# Side-chain changes in a nanobody against a phage tail X family protein

The site on this phage tail X family protein from Hyphomicrobiales mixes aromatic and aliphatic side chains with carboxylates and exposed backbone. A binder has to cover the nonpolar groups without stripping water from polar groups for which it offers no partner.

Target sequence: MNILGFERVTVMSDLMTLDLIIWQRFQRPMIGLIEATYELPQNQDLAELGAFIPVGTVVTIPIPNERDAQNVEITSLWD

Starting nanobody (VHH) sequence: QVQLAESGGGLVQAGGSLRLSCAASGRTAYIYKMGWFRQAPGKERDFVAGIFLAGGTTYYADSVKGRFTITRDNYKNTLYLQMDSLKPEDTAVYYCKGFNPIRSSGKVEKVWGQGTLVTVSS

All structures are computed, and the effect of each change is inferred from those models rather than measured. Numbering is sequential along each chain. Target residues are labelled as such, and all others belong to the binder. Each trial modifies the parent sequence, the best design up to that point.

In the starting model, K33, F37, F47, F52, Y59 and F99 surround target W78. K33 also forms a salt bridge with target E35, while CDR3 lies across target Y38, E39, A47 and E48.

Trial 1. With F99T and I102F installed in CDR3, the binder is predicted to be inferior. In the parent, F99 lies against target W78 and I102 only grazes target A47. Losing the aromatic contact may be the cost, but the variant cannot be placed reliably on the target.

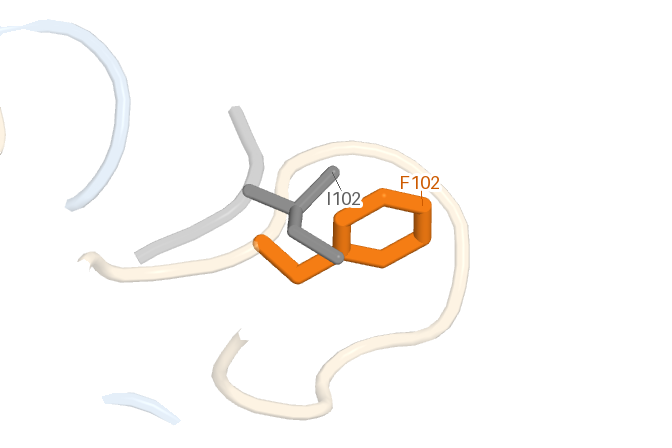
The I102F change, with the old side chain gray and the new one orange; target residues, blue in close-ups, are too distant to be drawn here. In every panel, a dashed line is a polar contact in that particular model; some don't hold up in repeat predictions, and the text doesn't count them.

Trial 2. I102D with V108E should come out far behind the parent sequence. V108 contacts target E35 and Y38 and makes a backbone hydrogen bond to target E39. The variant's pose is uncertain, but two new carboxylates near this acidic surface plausibly cause repulsion.

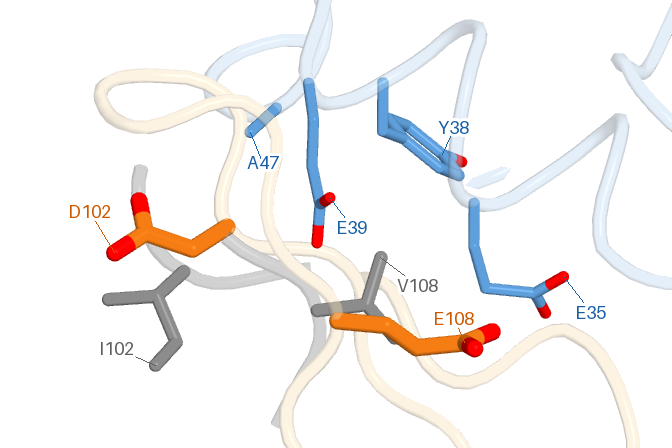
V108E and I102D laid onto the parent's pose, with target E35, Y38, E39 and A47.

Trial 3. The I102D, V108T variant is set against the parent sequence, and its predicted binding is inferior. Again no dependable pose emerges. The loss is smaller than in trial 2, suggesting that neutral, valine-sized threonine suits the neighbourhood of target E35 and E39 better than glutamate does.

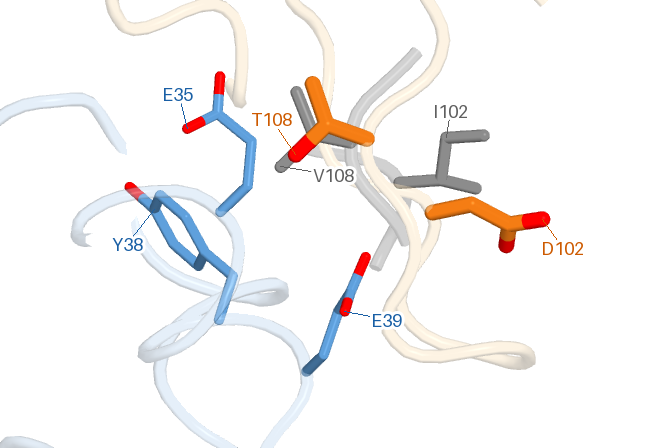
V108T and I102D, with target E35, Y38 and E39.

Trial 4. Against the parent sequence, G55S and P101R are predicted to give a better binder. In CDR2, where glycine has no steady contact, S55 hydrogen-bonds to target D19 and meets target L20. R101 keeps proline's contact with target Y38 and adds hydrogen bonds to the backbone of target L46 and L49, which proline has no donor to make. R103 also gains a salt bridge with target E48. Either change could be responsible, and both are carried forward.

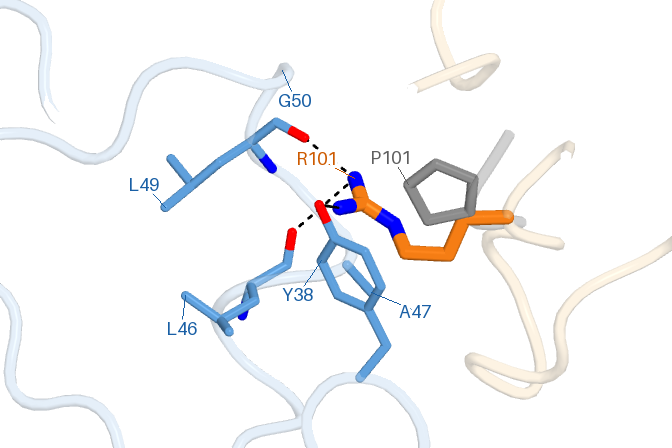
P101R, with target Y38, L46, A47, L49 and G50.

Trial 5. With M34D and V108T installed, the binder is expected to be inferior. D34 in CDR1 preserves the backbone hydrogen bond to target W78 but brings negative charge toward the target's acidic C-terminus, a possible penalty. T108 stays against target E35 but loses the backbone bond to target E39.

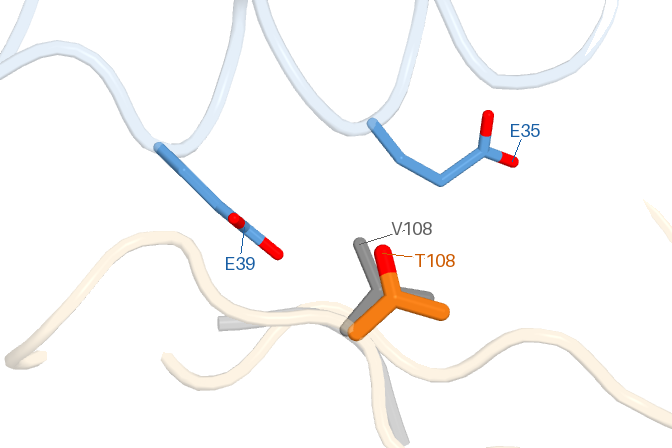
V108T, with target E35 and E39.

Trial 6. R103S with V108I should come out about level with the parent sequence. S103 gives up the salt bridge to target E48, while the larger I108 adds contact with target Y38 and loses the bond to target E39. The effects may be small or may cancel, and the parent is retained.

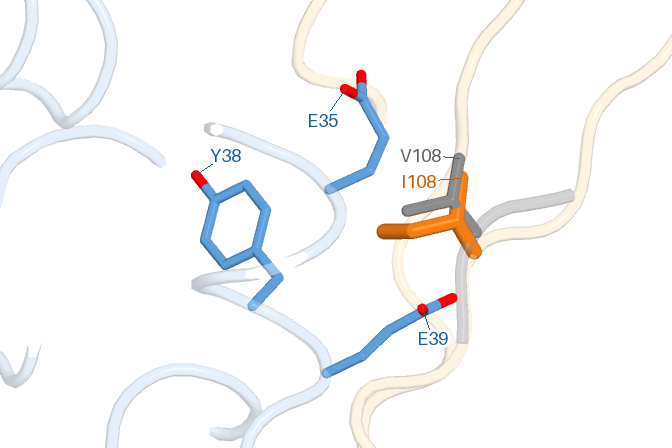
V108I, with target E35, Y38 and E39.

Trial 7. The Y59W, R101T variant is compared with the parent sequence, and its modelled binding is inferior. W59 in CDR2 keeps target I74 and W78 and also reaches target P29 and L77. T101 bonds to the backbone of target A47 instead of target L46 and L49. The loss of arginine's reach may outweigh the broader aromatic contact.

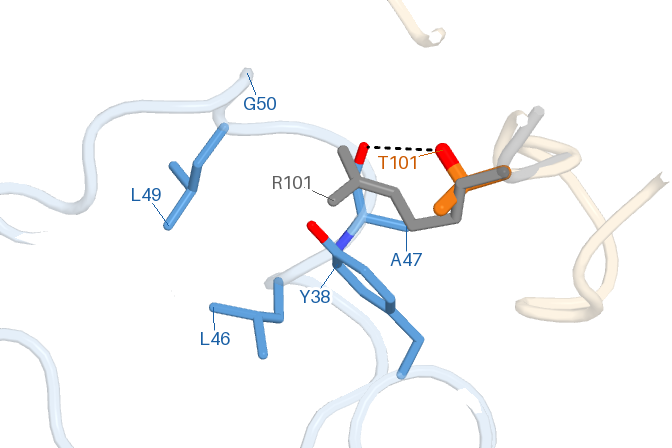
R101T, with target Y38, L46, A47, L49 and G50.

Trial 8. Against the parent sequence, G50A and R103Y are predicted to leave a poorer binder. Y103 rests against target E48 without the salt bridge. The new methyl of A50 in CDR2 meets target W78, and M34 loses its backbone bond to that residue, hinting that even a small addition shifts the tryptophan.

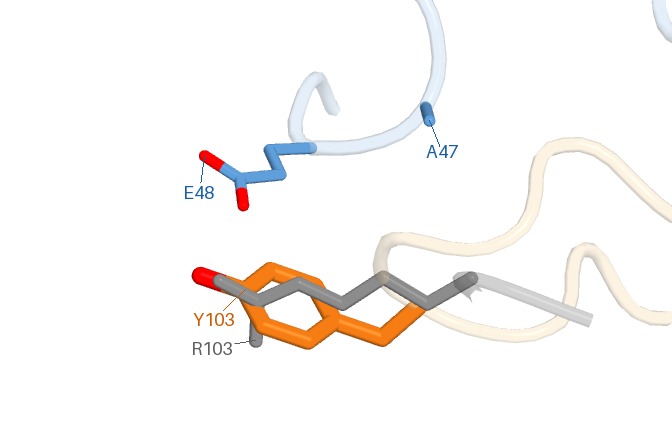
R103Y, with target A47 and E48.

Trial 9. With G50S and F52S installed in CDR2, the binder is predicted to be far inferior. The parent's F52 ring spans target D19, I34, L77 and W78. Serine probably leaves this largely nonpolar patch uncovered, and S50 may crowd target W78, although the variant's placement is too uncertain to tell.

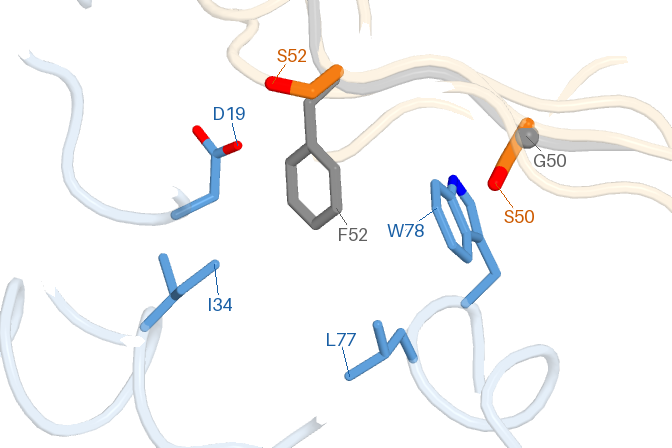
F52S and G50S laid onto the parent's pose, with target D19, I34, L77 and W78.

Trial 10. F52Y with G106K should come out behind the parent sequence. Tyrosine adds a hydroxyl to a ring in mostly nonpolar surroundings, while lysine replaces a CDR3 glycine that skims target Y38 and E39. Burying the hydroxyl could be costly, but without a reliable pose the cause remains open.

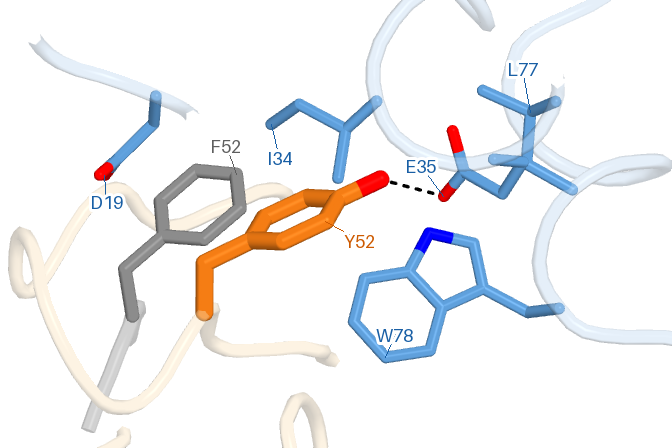
F52Y, with target D19, I34, E35, L77 and W78.

Trial 11. The S105T, V108T variant is set against the parent sequence, and its predicted binding is superior. T105 comes just within reach of target Y38 and E39, whereas T108 loosens its contact with target E35 and loses the bond to target E39. These contacts do not explain the gain, though new ones from R103 to target A47 and K107 to target E39 suggest that CDR3 resettles. Both changes are kept, even though V108T also appears in two earlier losses.

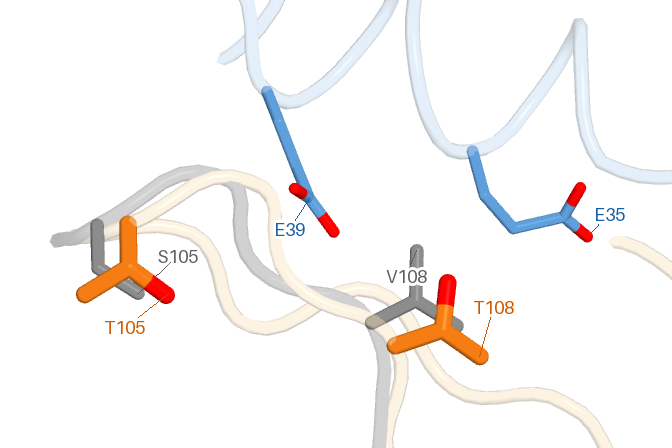
V108T and S105T, with target E35 and E39.

Trial 12. Against the parent sequence, L53T and T57R are predicted to give a better binder. Neither residue at position 53 holds a steady target contact. T57 only brushes target D19 and L20, while the longer R57 lies against target L20 and W23 and brings positive charge near the aspartate. K33 also gains contact with target W78. Both CDR2 changes enter the parent sequence.

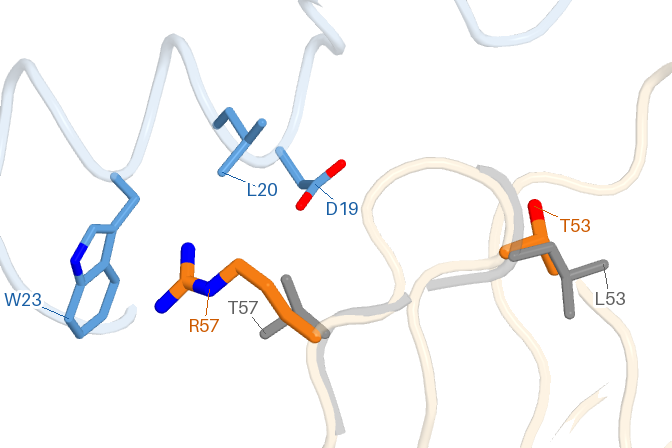
T57R and L53T, with target D19, L20 and W23.

Trial 13. With F99Y and R101G installed, the binder is expected to be inferior. Y99 stays against target W78 and adds a hydrogen bond to its backbone, but G101 forfeits the bonds to the backbone of target L46, A47 and L49. The M34 bond to target W78 and the R103 salt bridge also disappear. As in trial 7, removing R101 is a likely cost.

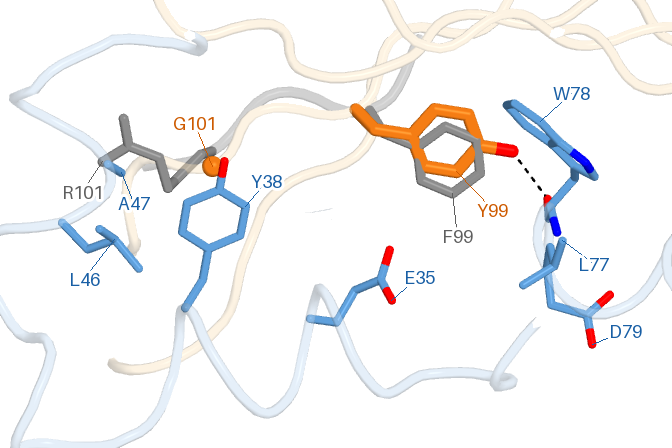
R101G and F99Y, with target Y38, L46, A47 and W78.

Trial 14. F52L with S55R should come out far behind the parent sequence. R55 trades serine's bond to target D19 for bonds to target T17 and the backbone of target L15. L52 loses target I34 and scarcely reaches target D19 and W78, and K33 loses contact with target W78. The new polar contacts apparently cannot replace the ring's packing.

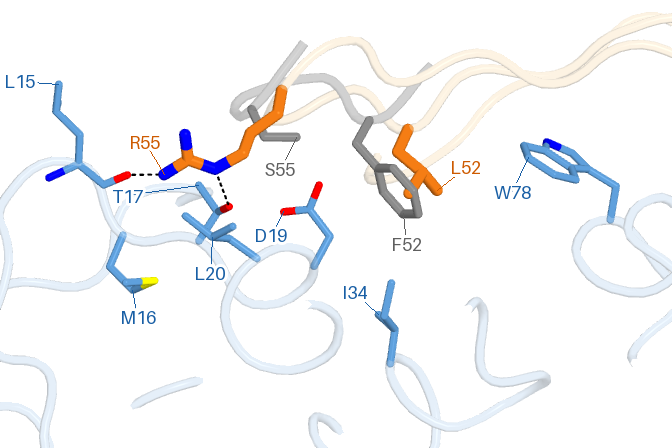
S55R and F52L, with target L15, T17, D19, L20, I34 and W78.

Trial 15. The G35R, F52L variant is compared with the parent sequence, and its computed binding is far inferior. G35 in CDR1 sits at the edge of target W78, where arginine probably has no room, and the F52 ring is again absent. The model offers no trustworthy pose, and the two effects cannot be separated.

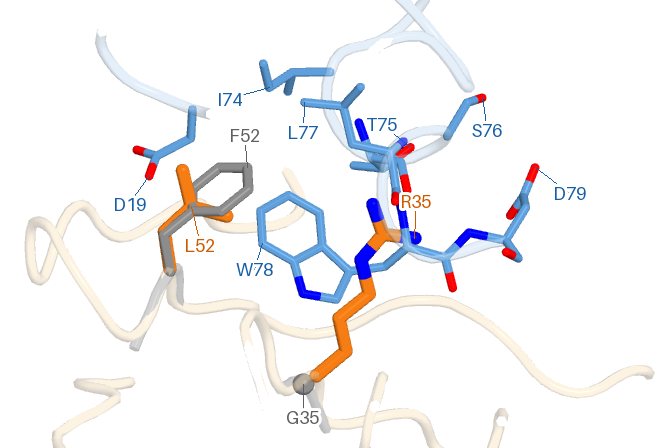
F52L and G35R laid onto the parent's pose, with target D19, I74, L77, W78 and D79.

Trial 16. Against the parent sequence, T53V and R57S are predicted to leave a poorer binder. Position 53 still has no steady contact, while S57 loses target W23 and only grazes target D19 and L20. Together with trial 12, this points to the length of R57 as useful, although position 53 changes in both.

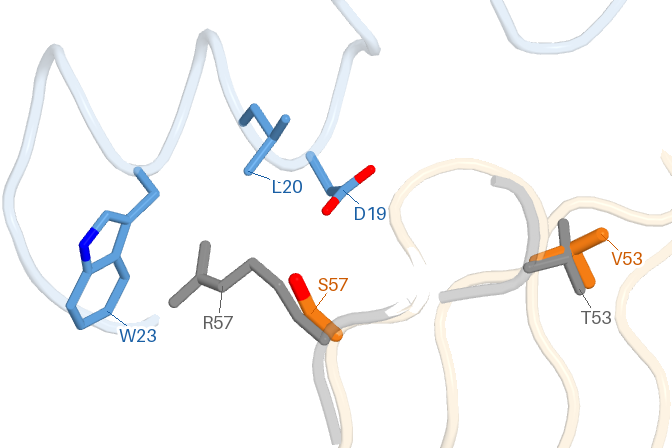
R57S and T53V, with target D19, L20 and W23.

Trial 17. With G50F and G106L installed, the binder is predicted to be far inferior. L106 settles against target E39, P41 and Q44, and S104 gains bonds to target A47 and E48. However, F50 only skims target I74, and M34, F52 and Y59 all lose their hold on target W78. Bulk at position 50 probably displaces the tryptophan.

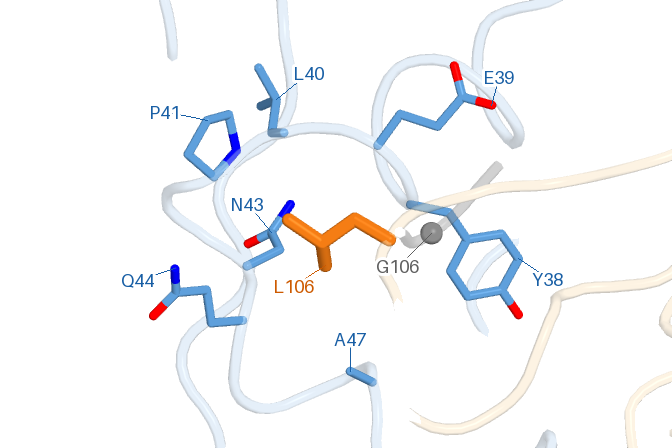
G106L, with target Y38, E39, P41, Q44 and A47.

Trial 18. M34Q with G106R should come out ahead of the parent sequence. Neutral Q34 keeps the backbone bond to target W78. Where glycine makes only glancing contact, R106 extends along target E39, P41 and Q44 and hydrogen-bonds to the backbone of target E39. T108 now engages target E35, Y38 and E39. These gains appear to outweigh the loss of the R103 contacts with target A47 and E48 and the K107 contact with target E39. Both changes are carried forward.

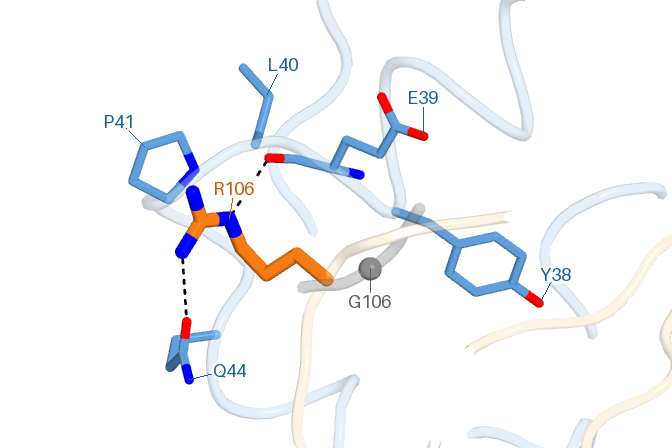
G106R, with target Y38, E39, L40, P41 and Q44.

Trial 19. The R106G, K107S variant is set against the parent sequence, and its predicted binding is inferior. Position 107 only brushes target E39 either way. G106 gives up arginine's contacts, and T108 loses those just gained, although the R103 salt bridge returns. Since Q34 remains, this supports a contribution from R106, with the caveat that K107S also removes a positive charge.

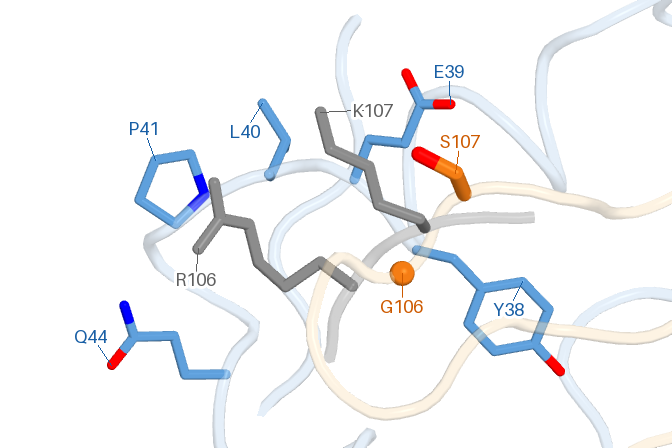
R106G and K107S, with target Y38, E39, L40, P41 and Q44.

The best design is that of trial 18, which is predicted to bind far better than the start and has a confidently modelled interface. It carries M34Q, L53T, G55S, T57R, P101R, S105T, G106R and V108T.

Final sequence: QVQLAESGGGLVQAGGSLRLSCAASGRTAYIYKQGWFRQAPGKERDFVAGIFTASGRTYYADSVKGRFTITRDNYKNTLYLQMDSLKPEDTAVYYCKGFNRIRSTRKTEKVWGQGTLVTVSS

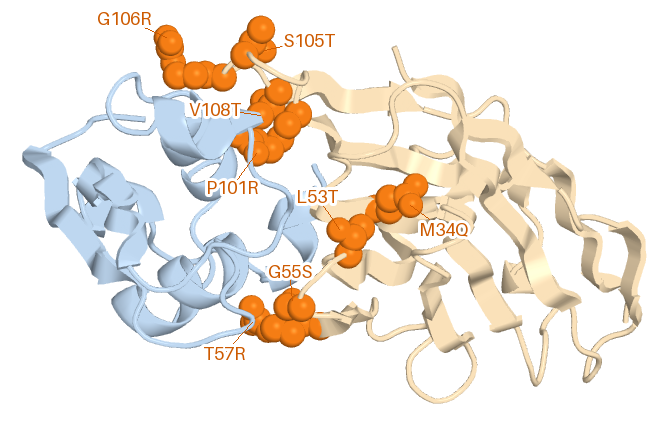
The final complex, with the target pale blue, the binder pale orange and side chains that differ from the start as orange spheres.

The predictions favor an aromatic enclosure for target W78, built from F37, F47, F52, Y59 and F99. Around it, K33, K97, K110 and the backbone of residue 34 hydrogen-bond to the target's C-terminal backbone, while Y32 and K33 pair with target E35. Phenylalanine at 52 and glycine at 35 and 50 are best retained, since every variant altering them falls behind, though always alongside another change.

Beyond this core, the predictions favor long, positively charged hydrogen-bond donors: R57 at target D19, L20 and W23, R101 at the backbone of target L46 and L49, and R106 at target E39, P41 and Q44. Small neutral residues fit at 55 and 108, and the R103 salt bridge appears dispensable. The models disfavor carboxylates at 34, 102 and 108, short replacements for those three arginines, and peripheral contacts gained while the packing around target W78 is lost.